Client: The target is human RSPRY1, RING finger and SPRY domain-containing protein 1, and the binder is a nanobody, with each chain numbered sequentially.

Target: LFLKEGRQLTYEKVNLSSIRAMLNSNDVSEYLKISPHGLEARCDASSFESVRCTFCVDAGVWYYEVTVVTSGVMQIGWATRDSKFLNHEGYGIGDDEYSCAYDGCRQLIWYNARSKPHIHPCWKEGDTVGFLLDLNEKQMIFFLNGNQLPPEKQVFSSTVSGFFAAASFMSYQQCEFNFGAKPF

Starting nanobody: QVQLQESGGGLVQPGSSLRLSCAASGFTFSSYIMHWVRQAPGKGPEWVSSISDSGDATNYATSVKGRFSISRDNPSKTLYLQMNSLRPEDSAVYYCARVEHIHSSAYAFDYRGQGTQVTVSS

Predicted starting complex, target first:
């Protein structure tokens, strides 16, 4: 996990009560707005704005959820530290070999700037999107309101470091993250 | 060649209605989710609405929900946007779009038309 105060922690096994799981205001593209509690993000800029969370996971099985606040274009999933925010070029999470993202507006899974359709309906305001990272089986699984898609595996062929929850936002898009403070 | 051609824009007063049309050709229209995206001068693209390939499911940006209605007619390869209760902030060039699978993701809307201008002013 990474902290704003410049300390970096790699969490391996133990829940660290002194480190909050939230969006990282020090690992965010220039114009993304992050709420005071660190769990909600909104873009009001013309660029495609991105953020990673404060925790990096490199072993085990991890899960987080997002509540869709606006139903437009967002790309939400997992990214390593090597994924770059090219916000003025329209590149977001899922647009390099170090990240994979779910797009519920356009019904796509993004990896390496290539997309494929998924079978979930378009997301709606209030929907819950789930994000599972299984580092034992080397797979990512996306859920819409509890309904899962087939696993995604391609991102693991290029990655050698741990993953962060991560997201990218088109203008006027907003969602709220739940890293476990609320029941799933 | 894929072509999308928007029409139906114009200059109108606040509170007015307009209906935009998008004629599609050069691809299997009924196999694609279609979108309306708008862009005001000096601003980035703003997603407005989407409709599933069959037309059974629709979504809207918060700013237009309740006022705009997207529809499609797959036999005629035409996408529509009914815009009611127009406001000055709705002024923009409106594009119909399909998804482009091999481009930067933010700009993966395939805008093959010139768009149609909507201007709402008193």
């Amino acid at each position: 996990l990474f902290l704003k105060e410049g300390r970096q922690l790699t969490y391996e096994k133990v829940n660290l009560s002194s480190i909050r799981a939230m969006l990282n205001s020090n690992d965010v593209s220039e114009y993304l707005k992050i709420s005071p509690h660190g769990l909600e993000a909104r873009c009001d800029a013309s660029s495609f704005e991105s953020v990673r969370c404060t925790f990096c996971v490199d072993a085990g099985v991890w899960y987080y959820e997002v509540t869709v606040v606006t139903s437009g274009v967002m790309q939400i999933g997992w990214a390593t530290r090597d994924s770059k925010f090219l916000n003025h070029e329209g590149y977001g999470i899922g647009d390099d070999e170090y990240s994979c993202a779910y797009d519920g507006c356009r019904q796509l899974i993004w990896y390496n700037a290539r997309s494929k359709p998924h079978i979930h309906p378009c997301w709606k305001e209030g929907d819950t999107v789930g994000f599972l990272l299984d580092l034992n089986e080397k797979q990512m699984i996306f859920f819409l309101n509890g309904n899962q898609l087939p696993p995604e595996k391609q991102v693991f062929s290029s990655t050698v470091s741990g993953f962060f929850a991560a997201a990218s936002f088109m203008s006027y898009q907003q969602c709220e993250f739940n890293f476990g403070a609320k029941p799933f | 060649q894929v072509q999308l051609q928007e029409s139906g824009g114009g200059l109108v007063q606040p509170g007015s209605s307009l209906r935009l049309s998008c004629a599609a050709s050069g691809f299997t229209f009924s196999s694609y989710i279609m979108h309306w995206v708008r862009q005001a001068p000096g601003k980035g693209p703003e997603w407005v609405s989407s409709i599933s390939d069959s037309g059974d499911a629709t979504n809207y940006a918060t700013s237009v929900k309740g006022r705009f209605s997207i529809s499609r007619d797959n036999p005629s390869k035409t996408l529509y946007l009914q815009m009611n209760s127009l406001r000055p902030e709705d002024s923009a060039v409106y594009y119909c779009a399909r998804v482009e699978h091999i481009h930067s993701s933010a700009y993966a809307f395939d805008y093959r038309g010139q768009g149609t201008q909507v201007t709402v002013s008193s």

What is the site like?

Consultant: It spans strands and loops of the target, mixing hydrophobic F48, W110 and M170 with polar Q75, D95 and R106. Every structure and binding verdict here comes from computation rather than experiment.

Client: I'll compare each step with the baseline, the best design so far. First come S104V and A106L in the binder's CDR3. S104 hydrogen-bonds to the target's E89 backbone and touches Y91, while A106 rests against F48 and G90. Would these substitutions likely compromise the binder's hold?

Consultant: Unlikely; the predicted hold stays about the same, so the baseline stands. V104 keeps Y91 but loses the E89 bond, and L106 keeps its packing but loses a backbone bond to G90. Added hydrophobic surface may offset those losses.

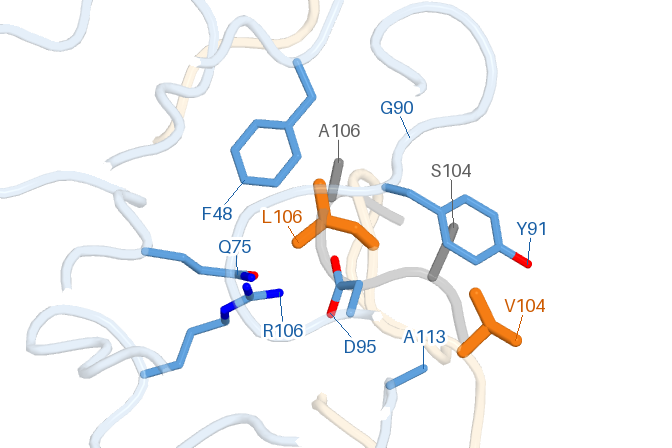
S104V and A106L, with old side chains gray, new ones orange, and target residues including F48, G90 and Y91 blue. Dashes in these pictures mark polar contacts in a single prediction; only those that persist from model to model count as bonds in the text.

Client: S105A removes a CDR3 hydroxyl that bonds to target Q75 and D95. Is this variant predicted to be the better binder?

Consultant: No, predicted comparable, and it isn't kept. A105 touches target Y91 instead. New bonds to target S115 and S171 elsewhere may compensate.

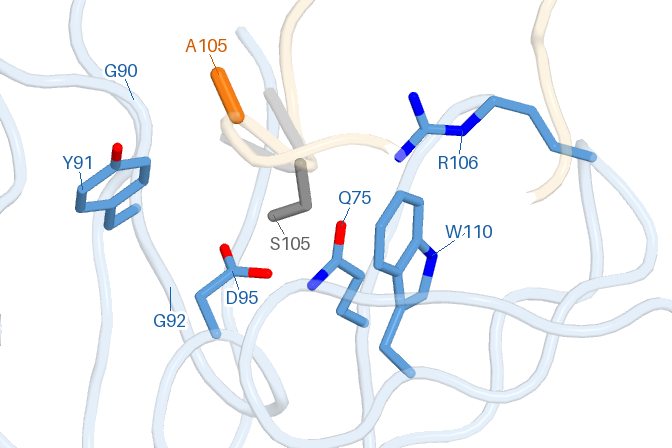
S105A, with target Q75, Y91 and D95.

Client: CDR3's A108 lies against target W110. In which direction does A108D push binding?

Consultant: Sharply downward in the prediction, with no reliable placement of the binder. A carboxylate is probably costly to bury against that aromatic ring. A108 stays.

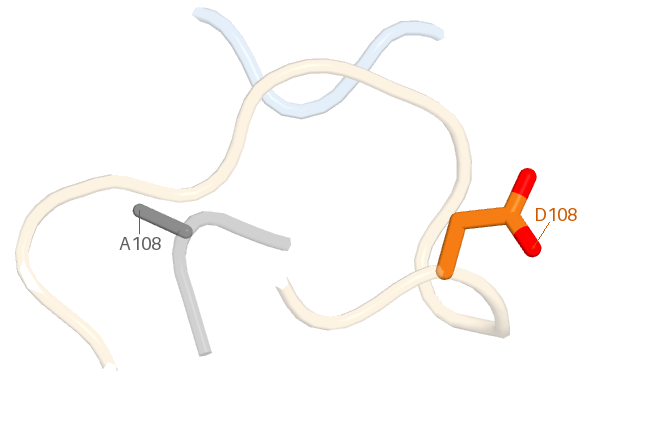
A108D, with the old binder overlaid on the new pose and no target residue near enough to draw.

Client: Next are I33T and S105P. In CDR1, I33 touches target Q107, while S105 bonds to Q75, D95 and R106. Could the pair weaken the interaction?

Consultant: Unlikely; it is expected to strengthen it, and becomes the baseline. T33 hydrogen-bonds to Q107, while P105 has no consistent contact. A hydroxyl may suit that amide, and proline may stiffen the loop, but their effects can't be separated.

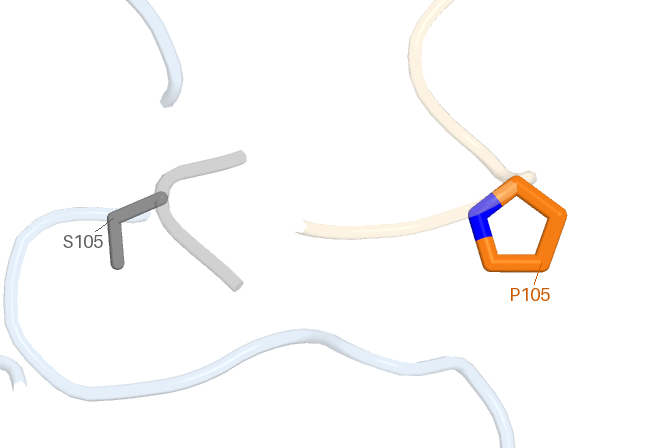
S105P, with the old binder overlaid on the new pose and no target residue within drawing range.

Client: Now A57T and V99Y. CDR2's A57 has no stable partner, and CDR3's V99 sits against target R106 and L108. Should this combination be avoided?

Consultant: Yes, predicted binding drops steeply, so neither is kept. No dependable pose emerges. Tyrosine may overfill valine's space, though T57 could contribute.

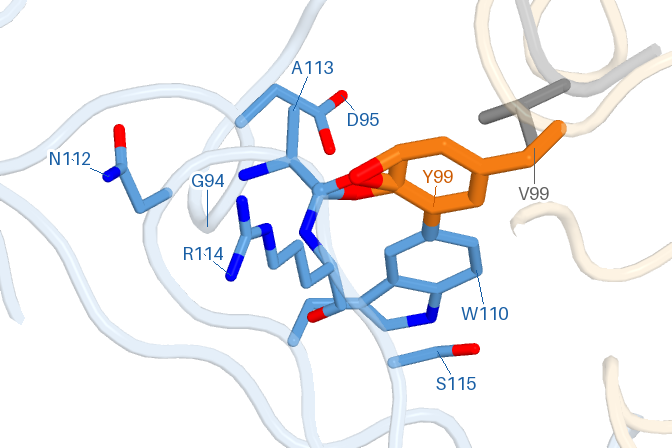
V99Y, with the old binder overlaid on the new pose, near target D95, W110 and R114.

Client: A57G and N59I both alter CDR2, where A57 is free and N59 bonds to the backbone of target W123. Do they compromise binding relative to the baseline?

Consultant: Yes, they are predicted to compromise it severely, and are dropped. The binder's position becomes uncertain. Isoleucine cannot supply asparagine's side-chain hydrogen bond, and glycine may loosen the loop.

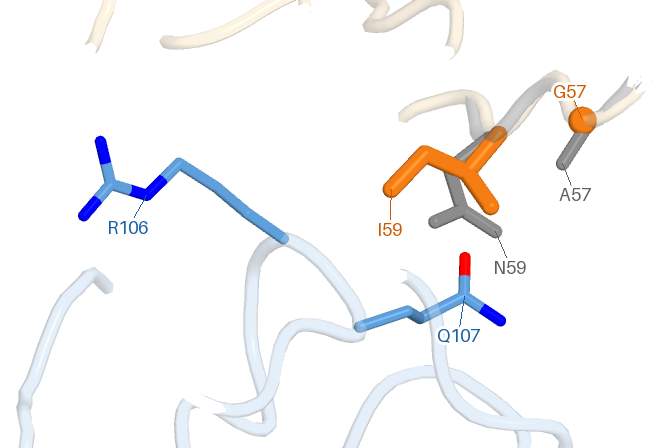
A57G and N59I, with the old binder overlaid on the new pose, near target R106 and Q107.

Client: A57S and S104G replace residues that have no consistent contacts in this baseline. Would they likely compromise the hold?

Consultant: Unlikely; the modelled hold tightens greatly, and both carry forward. S57 hydrogen-bonds to target K124, and G104 pairs backbone to backbone with target A113. Binder I102 also meets target W110. The new hydroxyl, glycine's freedom to bend, or both may explain the gain.

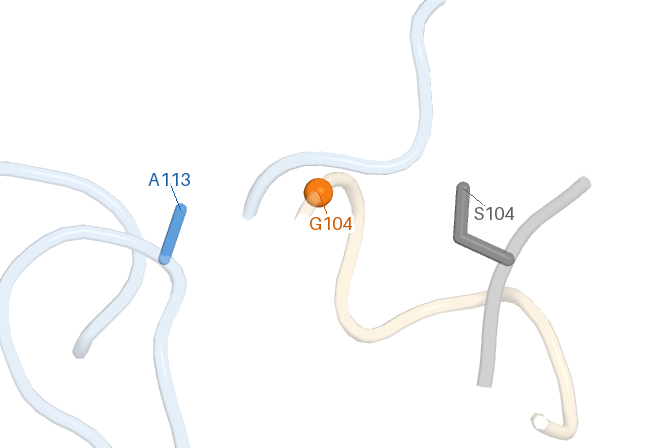
S104G, with the old binder overlaid on the new pose, beside target A113.

Client: Take N59Q with F109Y. N59 touches target S71 and bonds to W123, while CDR3's F109 nestles among target V73, R106 and M170. Is this variant predicted to be the better binder?

Consultant: No, predicted far worse, leaving the baseline unchanged. Without a trustworthy pose, I can only infer that glutamine overshoots its backbone partner or that tyrosine's hydroxyl fits poorly in a largely nonpolar patch.

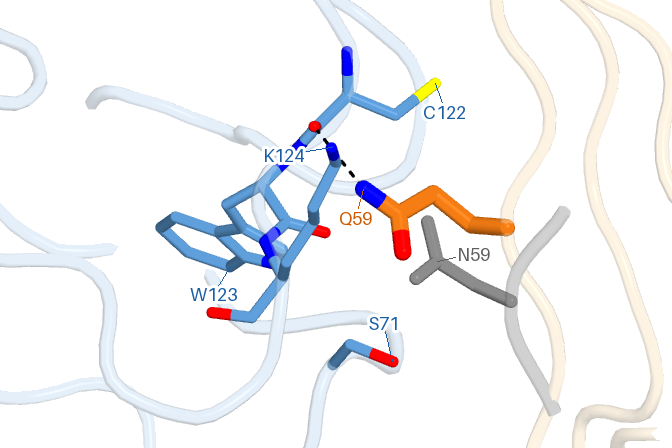
N59Q, with target S71, C122, W123 and K124.

Client: Then H35S and A106Q. CDR1's H35 contacts target C105 and R106. A106 touches target F48 and W110, its backbone bonding to G90, D95 and R106. In which direction do these push binding?

Consultant: Far downward, as computed, so both are set aside. There is no credible arrangement to inspect. Serine may leave a gap where histidine sits, or glutamine may crowd the loop.

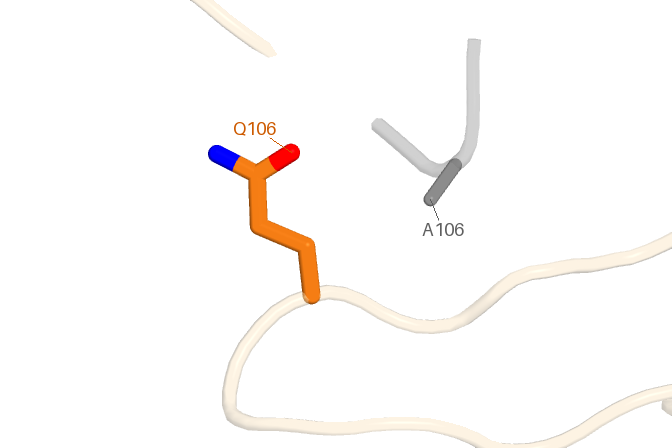
A106Q, with the old binder overlaid on the new pose and no target residue close enough to show.

Client: What about H103I with A106S? CDR3's H103 leans on and bonds to target R114, and A106 still sits by F48 and W110. Could they weaken the interaction?

Consultant: Unlikely; they are predicted to strengthen it, giving a new baseline. I103 only grazes target A113 and R114. S106 retains the backbone bonds and adds hydrogen bonds to target Q75 and D95. A small hydroxyl plausibly satisfies this polar pocket, although I103 may share the credit.

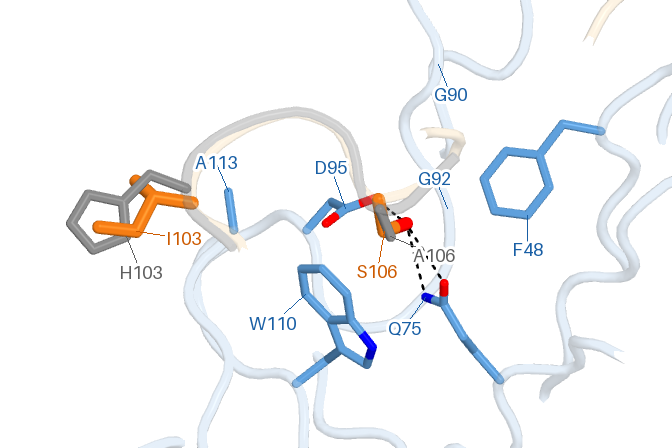
H103I and A106S, with target Q75, D95, W110 and A113.

Client: H35N and S106A change the histidine against target C105 and the serine bonded to Q75 and D95. Should they be avoided?

Consultant: Yes, together they cut predicted binding heavily, so the baseline holds. No reliable pose remains. Losing the hydroxyl may hurt, but earlier baselines tolerate alanine there, which casts suspicion on H35N without isolating it.

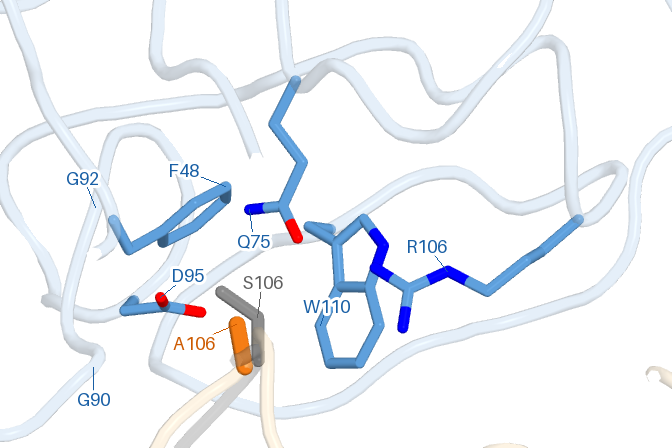
S106A, with target Q75, D95 and W110.

Client: Binder P105 now rests on target G90 and Y91. Does P105M compromise binding relative to the baseline?

Consultant: Yes, modelled binding is weaker, so proline stays. Methionine touches the same residues, and the contacts don't readily explain the decline. Neighbouring binder Y107 changes partners, suggesting that proline helps set the loop's shape.

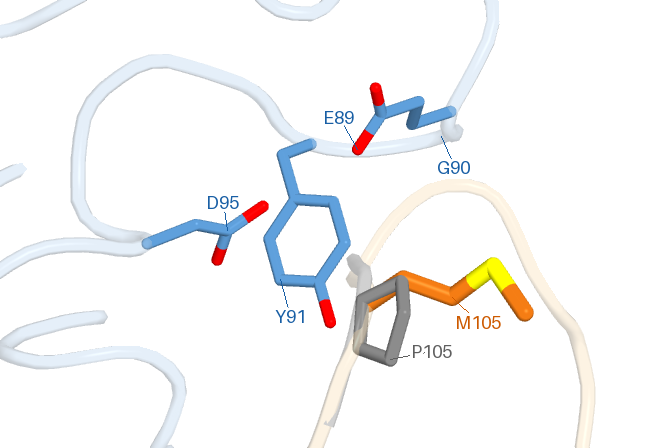
P105M, with target E89, G90, Y91 and D95.

Client: Consider N59I and S106K. N59 bonds to the target's W123 backbone, and S106 to Q75 and D95. Would these likely compromise the hold?

Consultant: Yes, the predicted loss is large, and neither is retained. I59 touches target S71, C122 and K124 but lacks the W123 bond, and binder S57 loses its bond to K124. K106 forms a salt bridge with D95 but no longer hydrogen-bonds to Q75. Lost CDR2 bonds or lysine's bulk may outweigh the charge pairing.

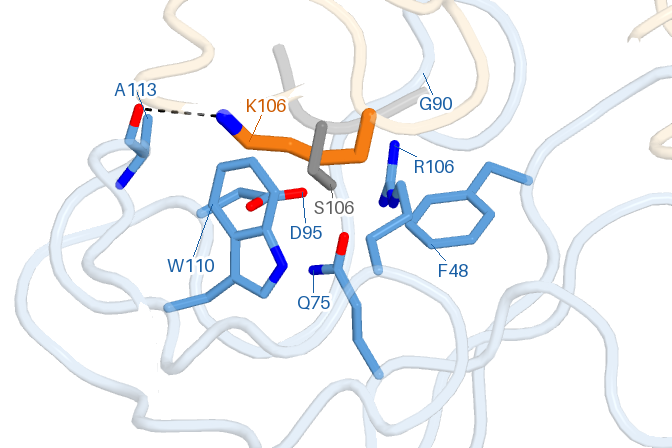
S106K, with target F48, Q75, D95, W110 and A113.

Client: N59F and P105I replace that same asparagine and the proline against target G90 and Y91. Is this variant predicted to be the better binder?

Consultant: No, predicted much worse, so the baseline remains. Its docking is unresolved. Phenylalanine cannot reproduce the W123 bond, and isoleucine lacks proline's constraint, so either could be responsible.

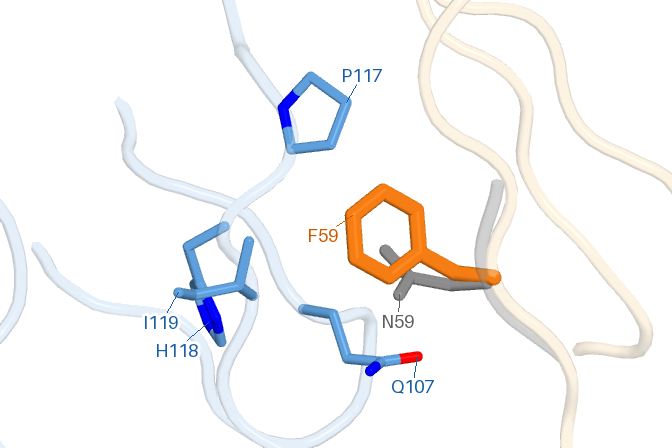
N59F, with the old binder overlaid on the new pose, near target Q107, P117, H118 and I119.

Client: Which design ranks highest overall?

Consultant: The one carrying I33T, A57S, H103I, S104G, S105P and A106S. It is predicted to bind far better than the start, with a confidently modelled interface.

Its sequence: QVQLQESGGGLVQPGSSLRLSCAASGFTFSSYTMHWVRQAPGKGPEWVSSISDSGDSTNYATSVKGRFSISRDNPSKTLYLQMNSLRPEDSAVYYCARVEHIIGPSYAFDYRGQGTQVTVSS

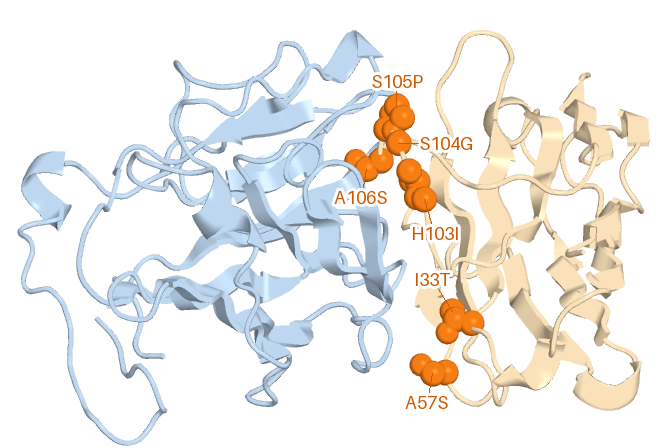
The whole final complex, with the target pale blue, the binder pale orange, and side chains that differ from the start as orange spheres.

Client: What does this target want from a binder?

Consultant: The predictions favor a CDR3 that brings its backbone close to the target: glycine at 104, proline at 105, and a small hydroxyl at 106 for target Q75 and D95. Around these, binder V99, I102, Y107 and F109 supply hydrophobic packing across target L108, W110, F48 and M170.

Elsewhere they favor short polar side chains, with T33 facing target Q107, S57 facing K124 and N59 facing the W123 backbone, and they favor keeping H35. In the framework, W47 covers target S71, G72 and C105, and K65 forms a salt bridge with target E125.

They disfavor aspartate at 108 and methionine at 105. Variants replacing H35, N59, V99 or F109, or placing glutamine or lysine at 106, also rank far lower, though each carries another substitution, so those warnings are less certain.